# Nanobody mutations against a TetR C-terminal domain protein

The target is a tetracycline repressor (TetR) C-terminal domain-containing protein from Pseudonocardiaceae, possibly just one domain of it.

Target sequence: MKPGSDPVSPELREGIALLAAYLLSSGRRLLEETPGYALYRLLEGARRALELLETAGEATPDLVAVRSQLDGVVFGPPADRDFATLLDNLCAGLVTALTQPDTAAEPAP

Starting nanobody (VHH): QVQLVESGGGLVQAGGSLRLSCAASGRTFGTFAMGWFRQAPGKEREFVAVVLLDLGSTDYAHSVKGRFTISRDNAKNTVYLQMNSLKPEDTAVYYCAVNRFRDGDFEWEYWGQGTQVTVSS

A model of the two together, with the target as the first chain:
Amino acid sequence: MKPGSDPVSPELREGIALLAAYLLSSGRRLLEETPGYALYRLLEGARRALELLETAGEATPDLVAVRSQLDGVVFGPPADRDFATLLDNLCAGLVTALTQPDTAAEPAP
Amino acid sequence: QVQLVESGGGLVQAGGSLRLSCAASGRTFGTFAMGWFRQAPGKEREFVAVVLLDLGSTDYAHSVKGRFTISRDNAKNTVYLQMNSLKPEDTAVYYCAVNRFRDGDFEWEYWGQGTQVTVSS
């Protein structure tokens, strides 16, 4: 935790550490996996990062929408997807979310 | 929740060919890949081939590369294993399996009952 900041909650601290562990263990596994596995491990890493923002009350509605799209890919049924277009759209959604005026996420419904 | 039904096994002469099919039914959410494994008597089950259902990419055990081809149907509910240039050492029970991506990792979670392939010399 940086000096001069509000304390990070124990739940957020643990979540960030678990995300780091997930990314490191994924890297270790990818040394032996078919390249296509990497895509899903990265999508899950991104999904977890956005989920942490939601848990902390820091996710804007646009960030929640990106996380929801990731849920559909990671947890949904197989589908015909153009992953290049999907990834471009997800990245554009993040750029849009990060360039909006300071709009904190509304409390979830 | 996923049921797997293999078919296409049988007896074939060395050098011959067989095509195995595996039909998946039931709930397929989170399904990442389908694949084939085999187990000869007295040996551990071993990986044979996999196809990633959304991506279409494939991978093979070294021992079958160039001889076996895995493919999938358009609905991604059925996979096939085309086995060419069969050898007696390919004799085994062949199992279809579904790999799911859950909680950030991949698991071969559902398995068929197996289909016998016997290659006579």

The target site combined a helical surface, including Y22, Y37, Y40, R41 and E44, with a loop running from G76 to R81. Residues are numbered sequentially along each chain, not by an antibody scheme. Every structure and outcome here was computed, not measured.

Each round mutated the reference, meaning the best nanobody so far, and was compared with it.

## Round 1: D54N and F101M

D54N with F101M scored below the starting design. In CDR2, D54 had formed a salt bridge with target R81 and hydrogen bonds to Y40 and the A79 backbone. In CDR3, F101 had rested against target Y40, E44 and V74. Losing the charge or the ring may have mattered, but the variant could not be placed reliably.

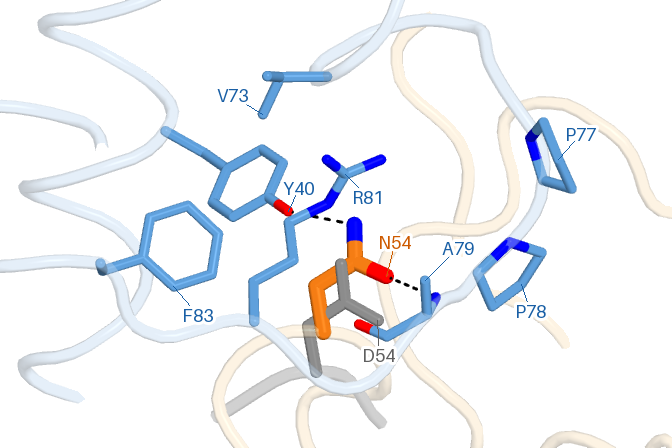
D54N near target Y40, A79 and R81, with the old side chain gray, the new one orange and target residues blue. The close-ups each come from a single predicted structure, whose polar contacts are dashed; some don't hold up in repeat predictions, and the text doesn't count them.

## Round 2: G30D and F32Y

The predicted effect of G30D and F32Y, both in CDR1, was strongly negative. G30 had made backbone-to-backbone hydrogen bonds with target F75 and G76, while F32 lay against target Y37 and Y40. No dependable pose emerged. A side chain at 30 or an added hydroxyl at 32 could have crowded these contacts.

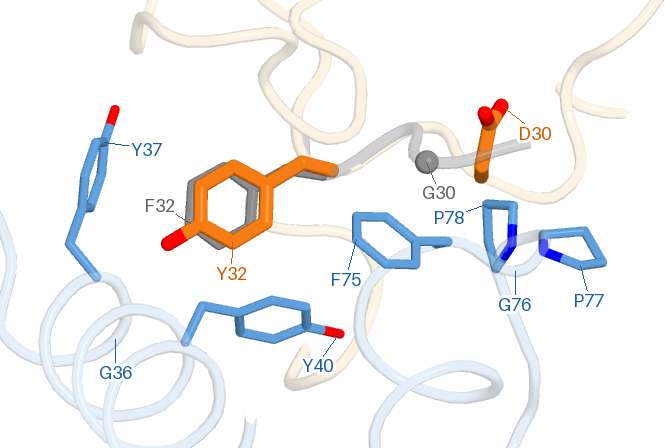
G30D and F32Y overlaid on the earlier pose, near target Y37, Y40, F75 and G76.

## Round 3: G30M and F101A

With G30M and F101A, the nanobody was far less likely to bind, by the model. Its position was uncertain. Methionine added bulk where the backbone had met the target, and alanine removed the ring beside target Y40 and V74, so either could have been responsible.

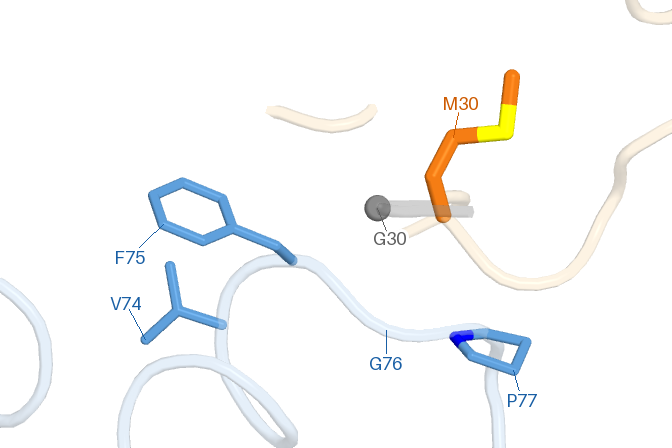
G30M overlaid on the earlier pose, beside target V74 to P77.

## Round 4: N99Q

N99Q scored above the starting design and became the reference. In CDR3, N99 had only grazed target Y37, whereas Q99 hydrogen-bonded to it and lay against it. The extra methylene probably brought the amide within reach.

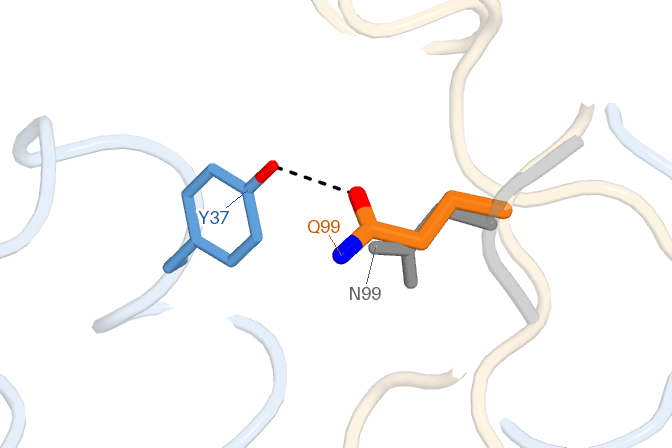
N99Q beside target Y37.

## Round 5: Q99L and F101W

Q99L plus F101W fell far below the reference, with no trustworthy pose. Leucine could not supply the hydrogen bond to target Y37, and tryptophan may have been too large for the space by target Y40, E44 and V74.

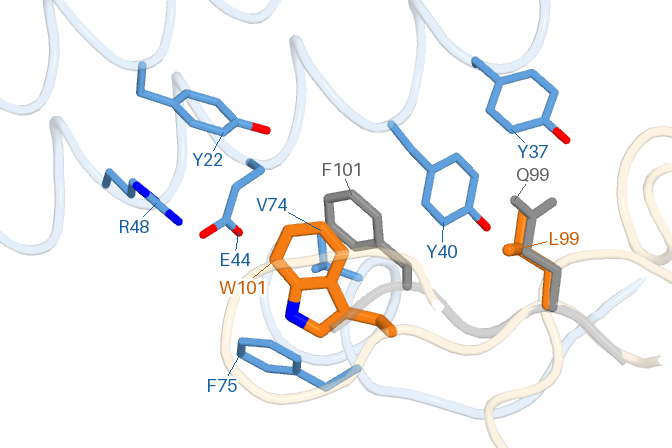
Q99L and F101W overlaid on the earlier pose, near target Y37, Y40, E44 and V74.

## Round 6: T31W and D54E

For T31W and D54E the predicted effect was positive, and both were carried forward. W31 in CDR1 settled against target P78, which threonine had merely brushed. E54 kept the aspartate's hydrogen bonds and R81 salt bridge while adding packing with target A79. Binder F29 also showed added packing with target G76. Aromatic rings pair well with proline, although neither mutation was isolated.

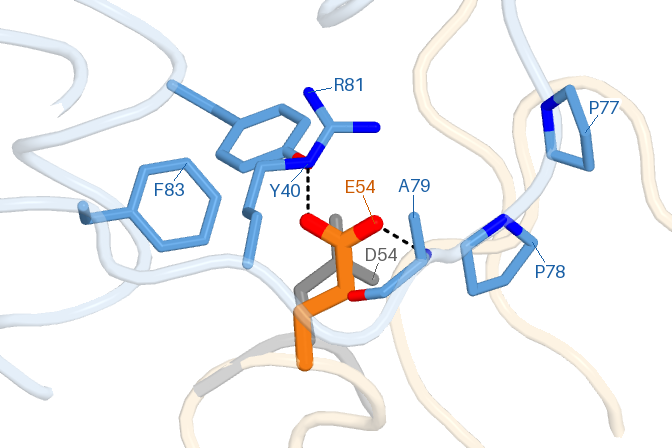
D54E among target Y40, P78, A79, R81 and F83.

## Round 7: F29D and S57I

F29D and S57I made binding more likely, by the model, and joined the reference. Binder D29 largely gave up the phenylalanine's contact with target G76 and P77. I57 in CDR2 lightly touched target T34 to G36, where serine had no steady contact. Binder D59 gained a hydrogen bond to target T34, which may have contributed.

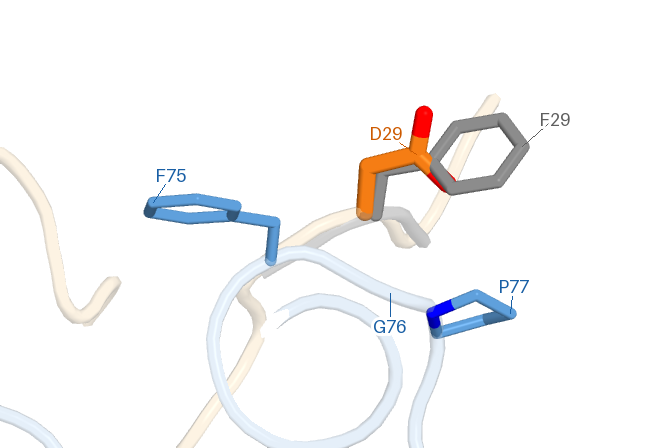
F29D beside target F75, G76 and P77.

## Round 8: D59W and G104Y

D59W with G104Y scored far below the reference. D59 had bonded to target T34, and the backbone of G104 in CDR3 to target Y22. Large rings might have obstructed either contact, but the pose was too uncertain to tell.

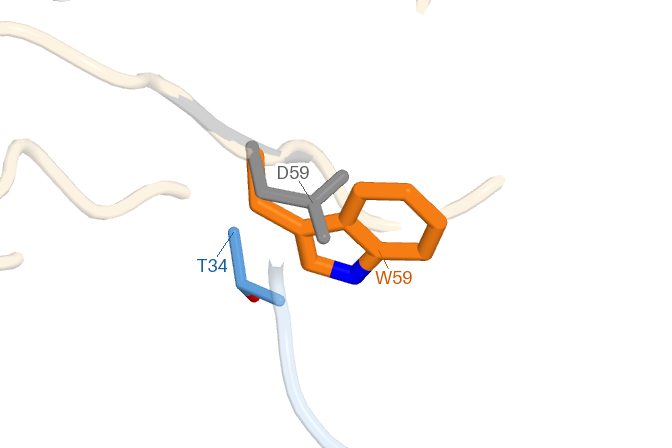
D59W overlaid on the earlier pose, beside target T34.

## Round 9: I57H and G104L

The predicted effect of I57H and G104L was negative. H57 gained a hydrogen bond to the target G36 backbone, but L104 lost the bond to target Y22 and made only glancing contacts. Binder D59 also lost its bond to T34, and F101 its packing with Y40. These losses apparently outweighed the gain.

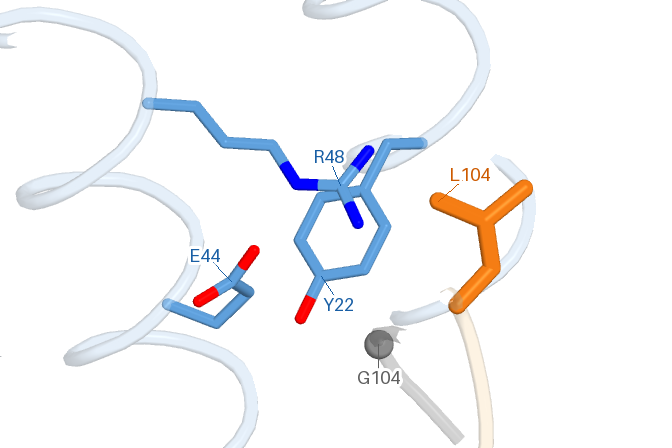
G104L near target Y22, E44 and R48.

## Round 10: F32Y and L52F

A nanobody carrying F32Y and L52F was much less likely to bind, by the model. F32 and the CDR2 residue L52 had both leaned on target Y37. Enlarging both may have overfilled that area, though no reliable pose confirmed this.

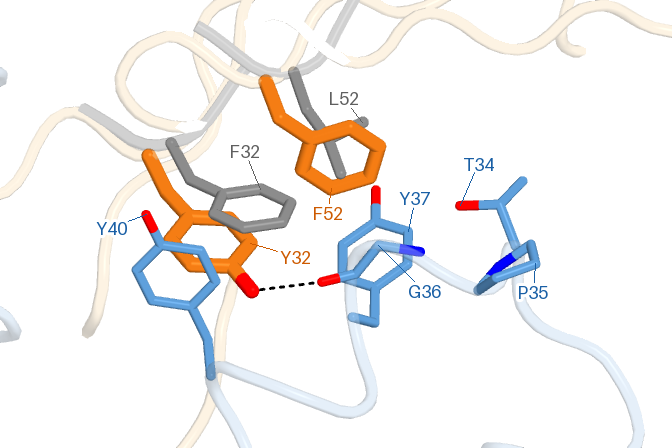
F32Y and L52F near target G36, Y37 and Y40.

## Round 11: D29F and E54R

D29F and E54R together scored below the reference. The restored F29 again covered target G76 and P77. R54 kept a hydrogen bond to target Y40 and reached the V73 and P77 backbones, but lost the A79 bond and R81 salt bridge. Binder N74 gained a bond to target D80. Placing a positive charge near R81 plausibly cost more than the new contacts returned.

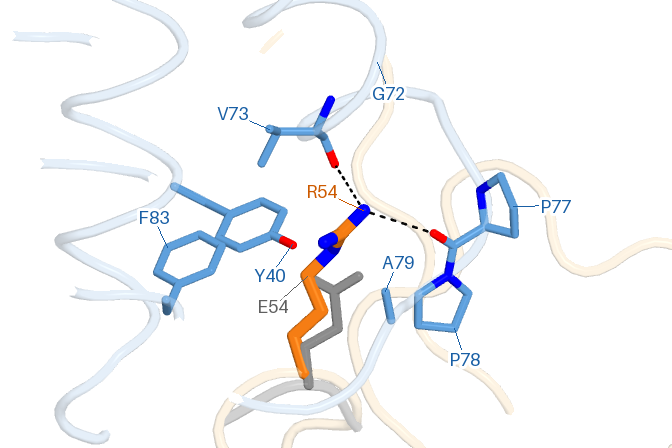
E54R among target Y40, V73, P77, P78 and F83.

## Round 12: D59Y and F101Y

D59Y and F101Y had a large negative predicted effect. They replaced the carboxylate bonded to target T34 and added a hydroxyl to the ring by target E44 and V74. Without a credible pose, the cause remained open.

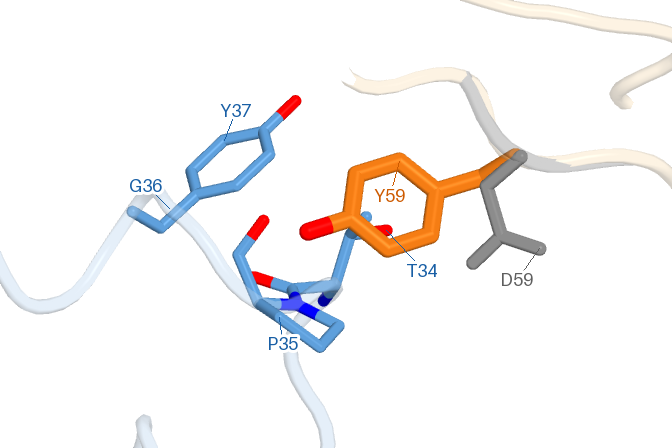
D59Y overlaid on the earlier pose, near target T34 to Y37.

## Round 13: D103I and D105L

After D103I and D105L in CDR3, the design scored far below the reference. D103 had bonded through its backbone to target R48, and D105 had formed salt bridges with target R29 and R41. The variant could not be positioned with confidence, but hydrophobic side chains probably suited this charged patch poorly.

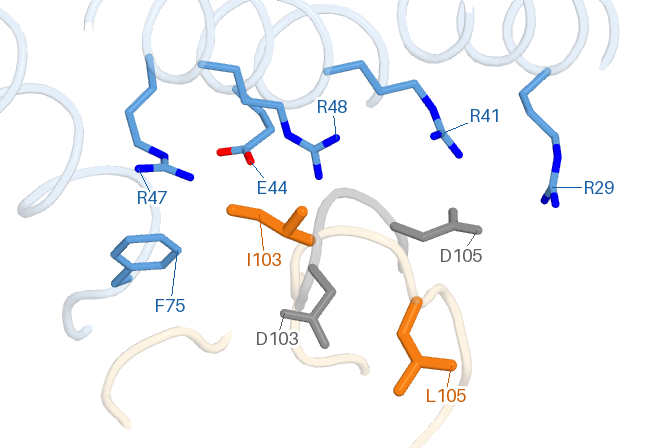
D103I and D105L overlaid on the earlier pose, near target R29, R41 and R48.

## Round 14: G30S and F101Y

By the model, G30S with F101Y was far less likely to bind. S30 kept the backbone bond to target F75 but lost the one to G76. Y101 hydrogen-bonded to target E44 and contacted F75, but left Y40. Binder W31 came off target P78, while binder K76 gained a salt bridge with target D80 and E54 added packing with R81. Even small additions seemed to disturb the fit.

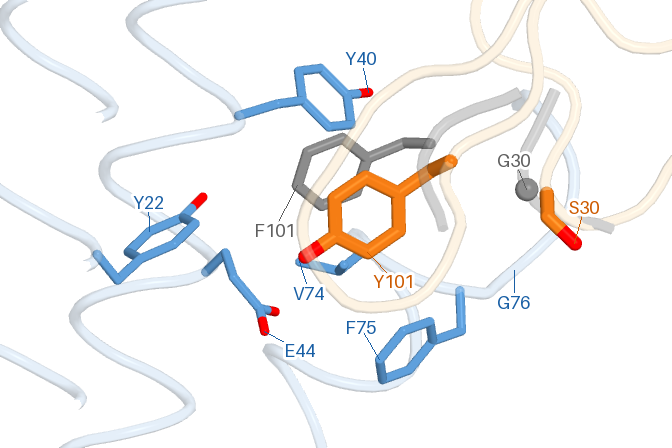
G30S and F101Y near target Y40, E44, F75 and G76.

## Round 15: F32V and E109D

F32V and E109D scored above the reference and were kept. The smaller V32 still contacted target Y37 and Y40, while position 109 in CDR3 had no steady contact before or after. Binder T28 gained packing with target P78, but D103 lost its bond to R48, and D105 came near the like-charged target E33. These mixed changes did not clearly explain the improvement.

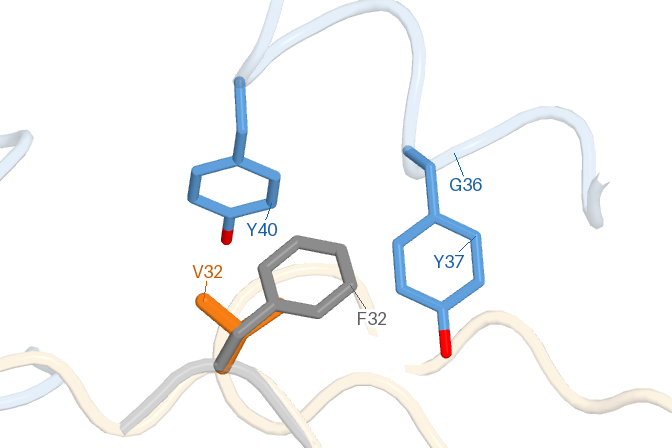
F32V beside target G36, Y37 and Y40.

## Round 16: T58V and G104A

With T58V and G104A, the predicted effect was negative. Position 58 in CDR2 made no steady contact either way. A104 rested against target Y22 and E44 in place of the glycine's backbone bond to Y22, and binder T28 left P78. As with leucine, a side chain here appeared to disrupt that bond.

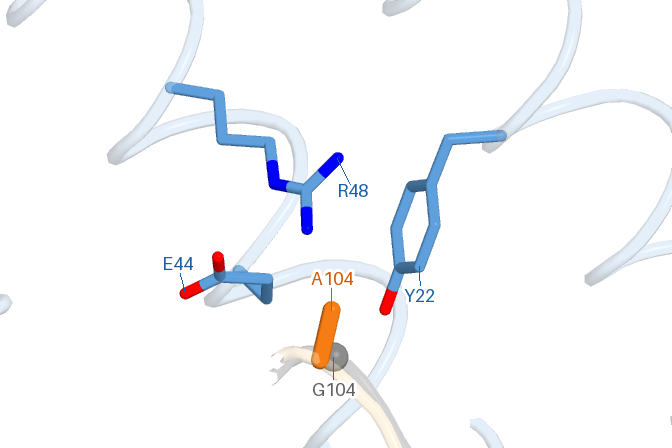
G104A near target Y22, E44 and R48.

## Round 17: W31T and L52G

W31T plus L52G scored well below the reference, by a wide margin. T31 still contacted target P78, but G52 lost the leucine's hold on target G36 and Y37. Binder V32 also lost Y37, and T28 lost P78. Removing the leucine probably left a gap, although the tryptophan's loss may have contributed.

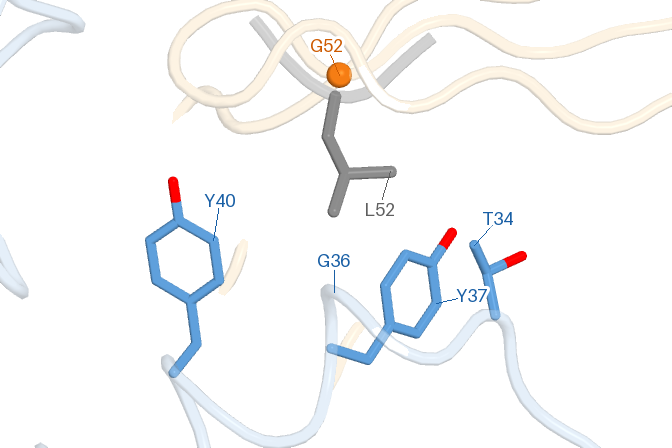
L52G near target G36, Y37 and Y40.

## Round 18: E54K and L55W

E54K and L55W left the nanobody far less likely to bind, by the model. K54 lost the salt bridge to target R81 and the bonds to Y40 and A79, reaching the G76 backbone instead. W55 kept the leucine's contacts with target L39 and F83, exchanging G36 for Y40 and L43. Binder N74 gained a bond to target D80, but G104 lost Y22 and T28 lost P78. Charge reversal again looked unfavorable, though the added bulk could also have hurt.

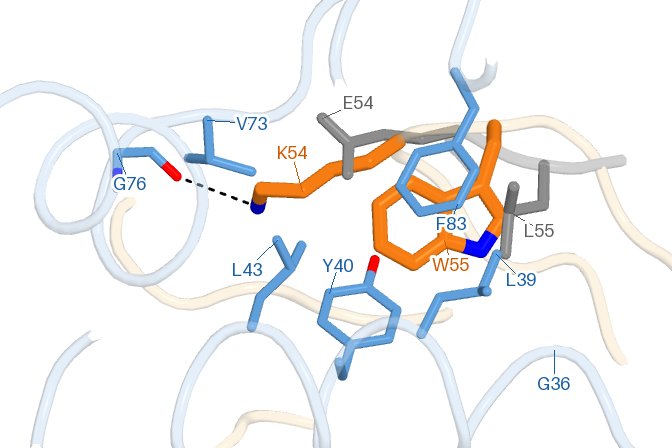
E54K and L55W near target L39, Y40, L43, G76 and F83.

## Round 19: D103N and D105Q

D103N with D105Q scored about level with the reference, which stayed in place. N103 recovered the backbone bond to target R48. Q105 gave up the salt bridges with target R29 and R41 but also shed the like-charge contact with E33. These effects may have cancelled, suggesting that neutral polar residues could serve here.

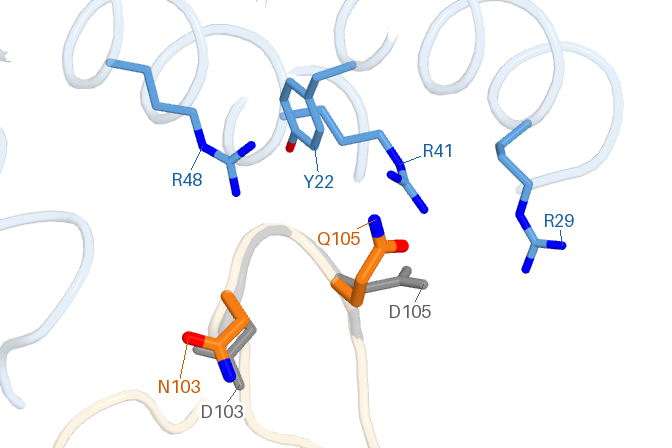
D103N and D105Q near target Y22, R29, R41 and R48.

## The final design

The best design came from round 15 and carried F29D, T31W, F32V, D54E, S57I, N99Q and E109D. It scored far above the start, with a confidently predicted interface.

Final sequence: QVQLVESGGGLVQAGGSLRLSCAASGRTDGWVAMGWFRQAPGKEREFVAVVLLELGITDYAHSVKGRFTISRDNAKNTVYLQMNSLKPEDTAVYYCAVQRFRDGDFEWDYWGQGTQVTVSS

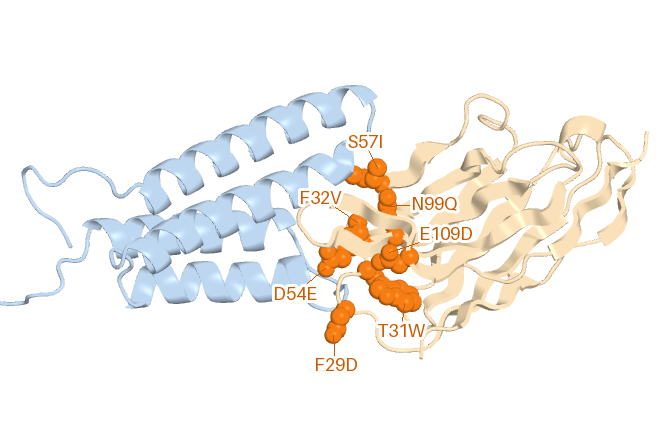
The final complex, with the target pale blue, the binder pale orange and side chains that differ from the start as orange spheres.

## What this target wants from a binder

Around target Y37 and Y40, the predictions favored moderately sized hydrophobic residues at binder positions 32, 52 and 55, phenylalanine at 101, and glutamine at 99 to bond with Y37. Binder F106 also covered these tyrosines but was never varied. Only N99Q was tested alone, so the other preferences are inferred from paired mutations.

Along the target loop, the predictions favored an acid at binder position 54 facing R81, with T28, W31 and L53 against P78. Glycines at binder positions 30 and 104 supported backbone hydrogen bonds, and binder D59 supplied a bond to target T34. Near the target arginines, positions 103 and 105 accepted acids or neutral amides.

The predictions argued against side chains at binder positions 30 and 104, a positive charge at 54, tyrosine at 32, and large rings at 59. They also disfavored glycine or phenylalanine at 52, hydrophobic residues at 103 and 105 together, and every replacement tried for F101.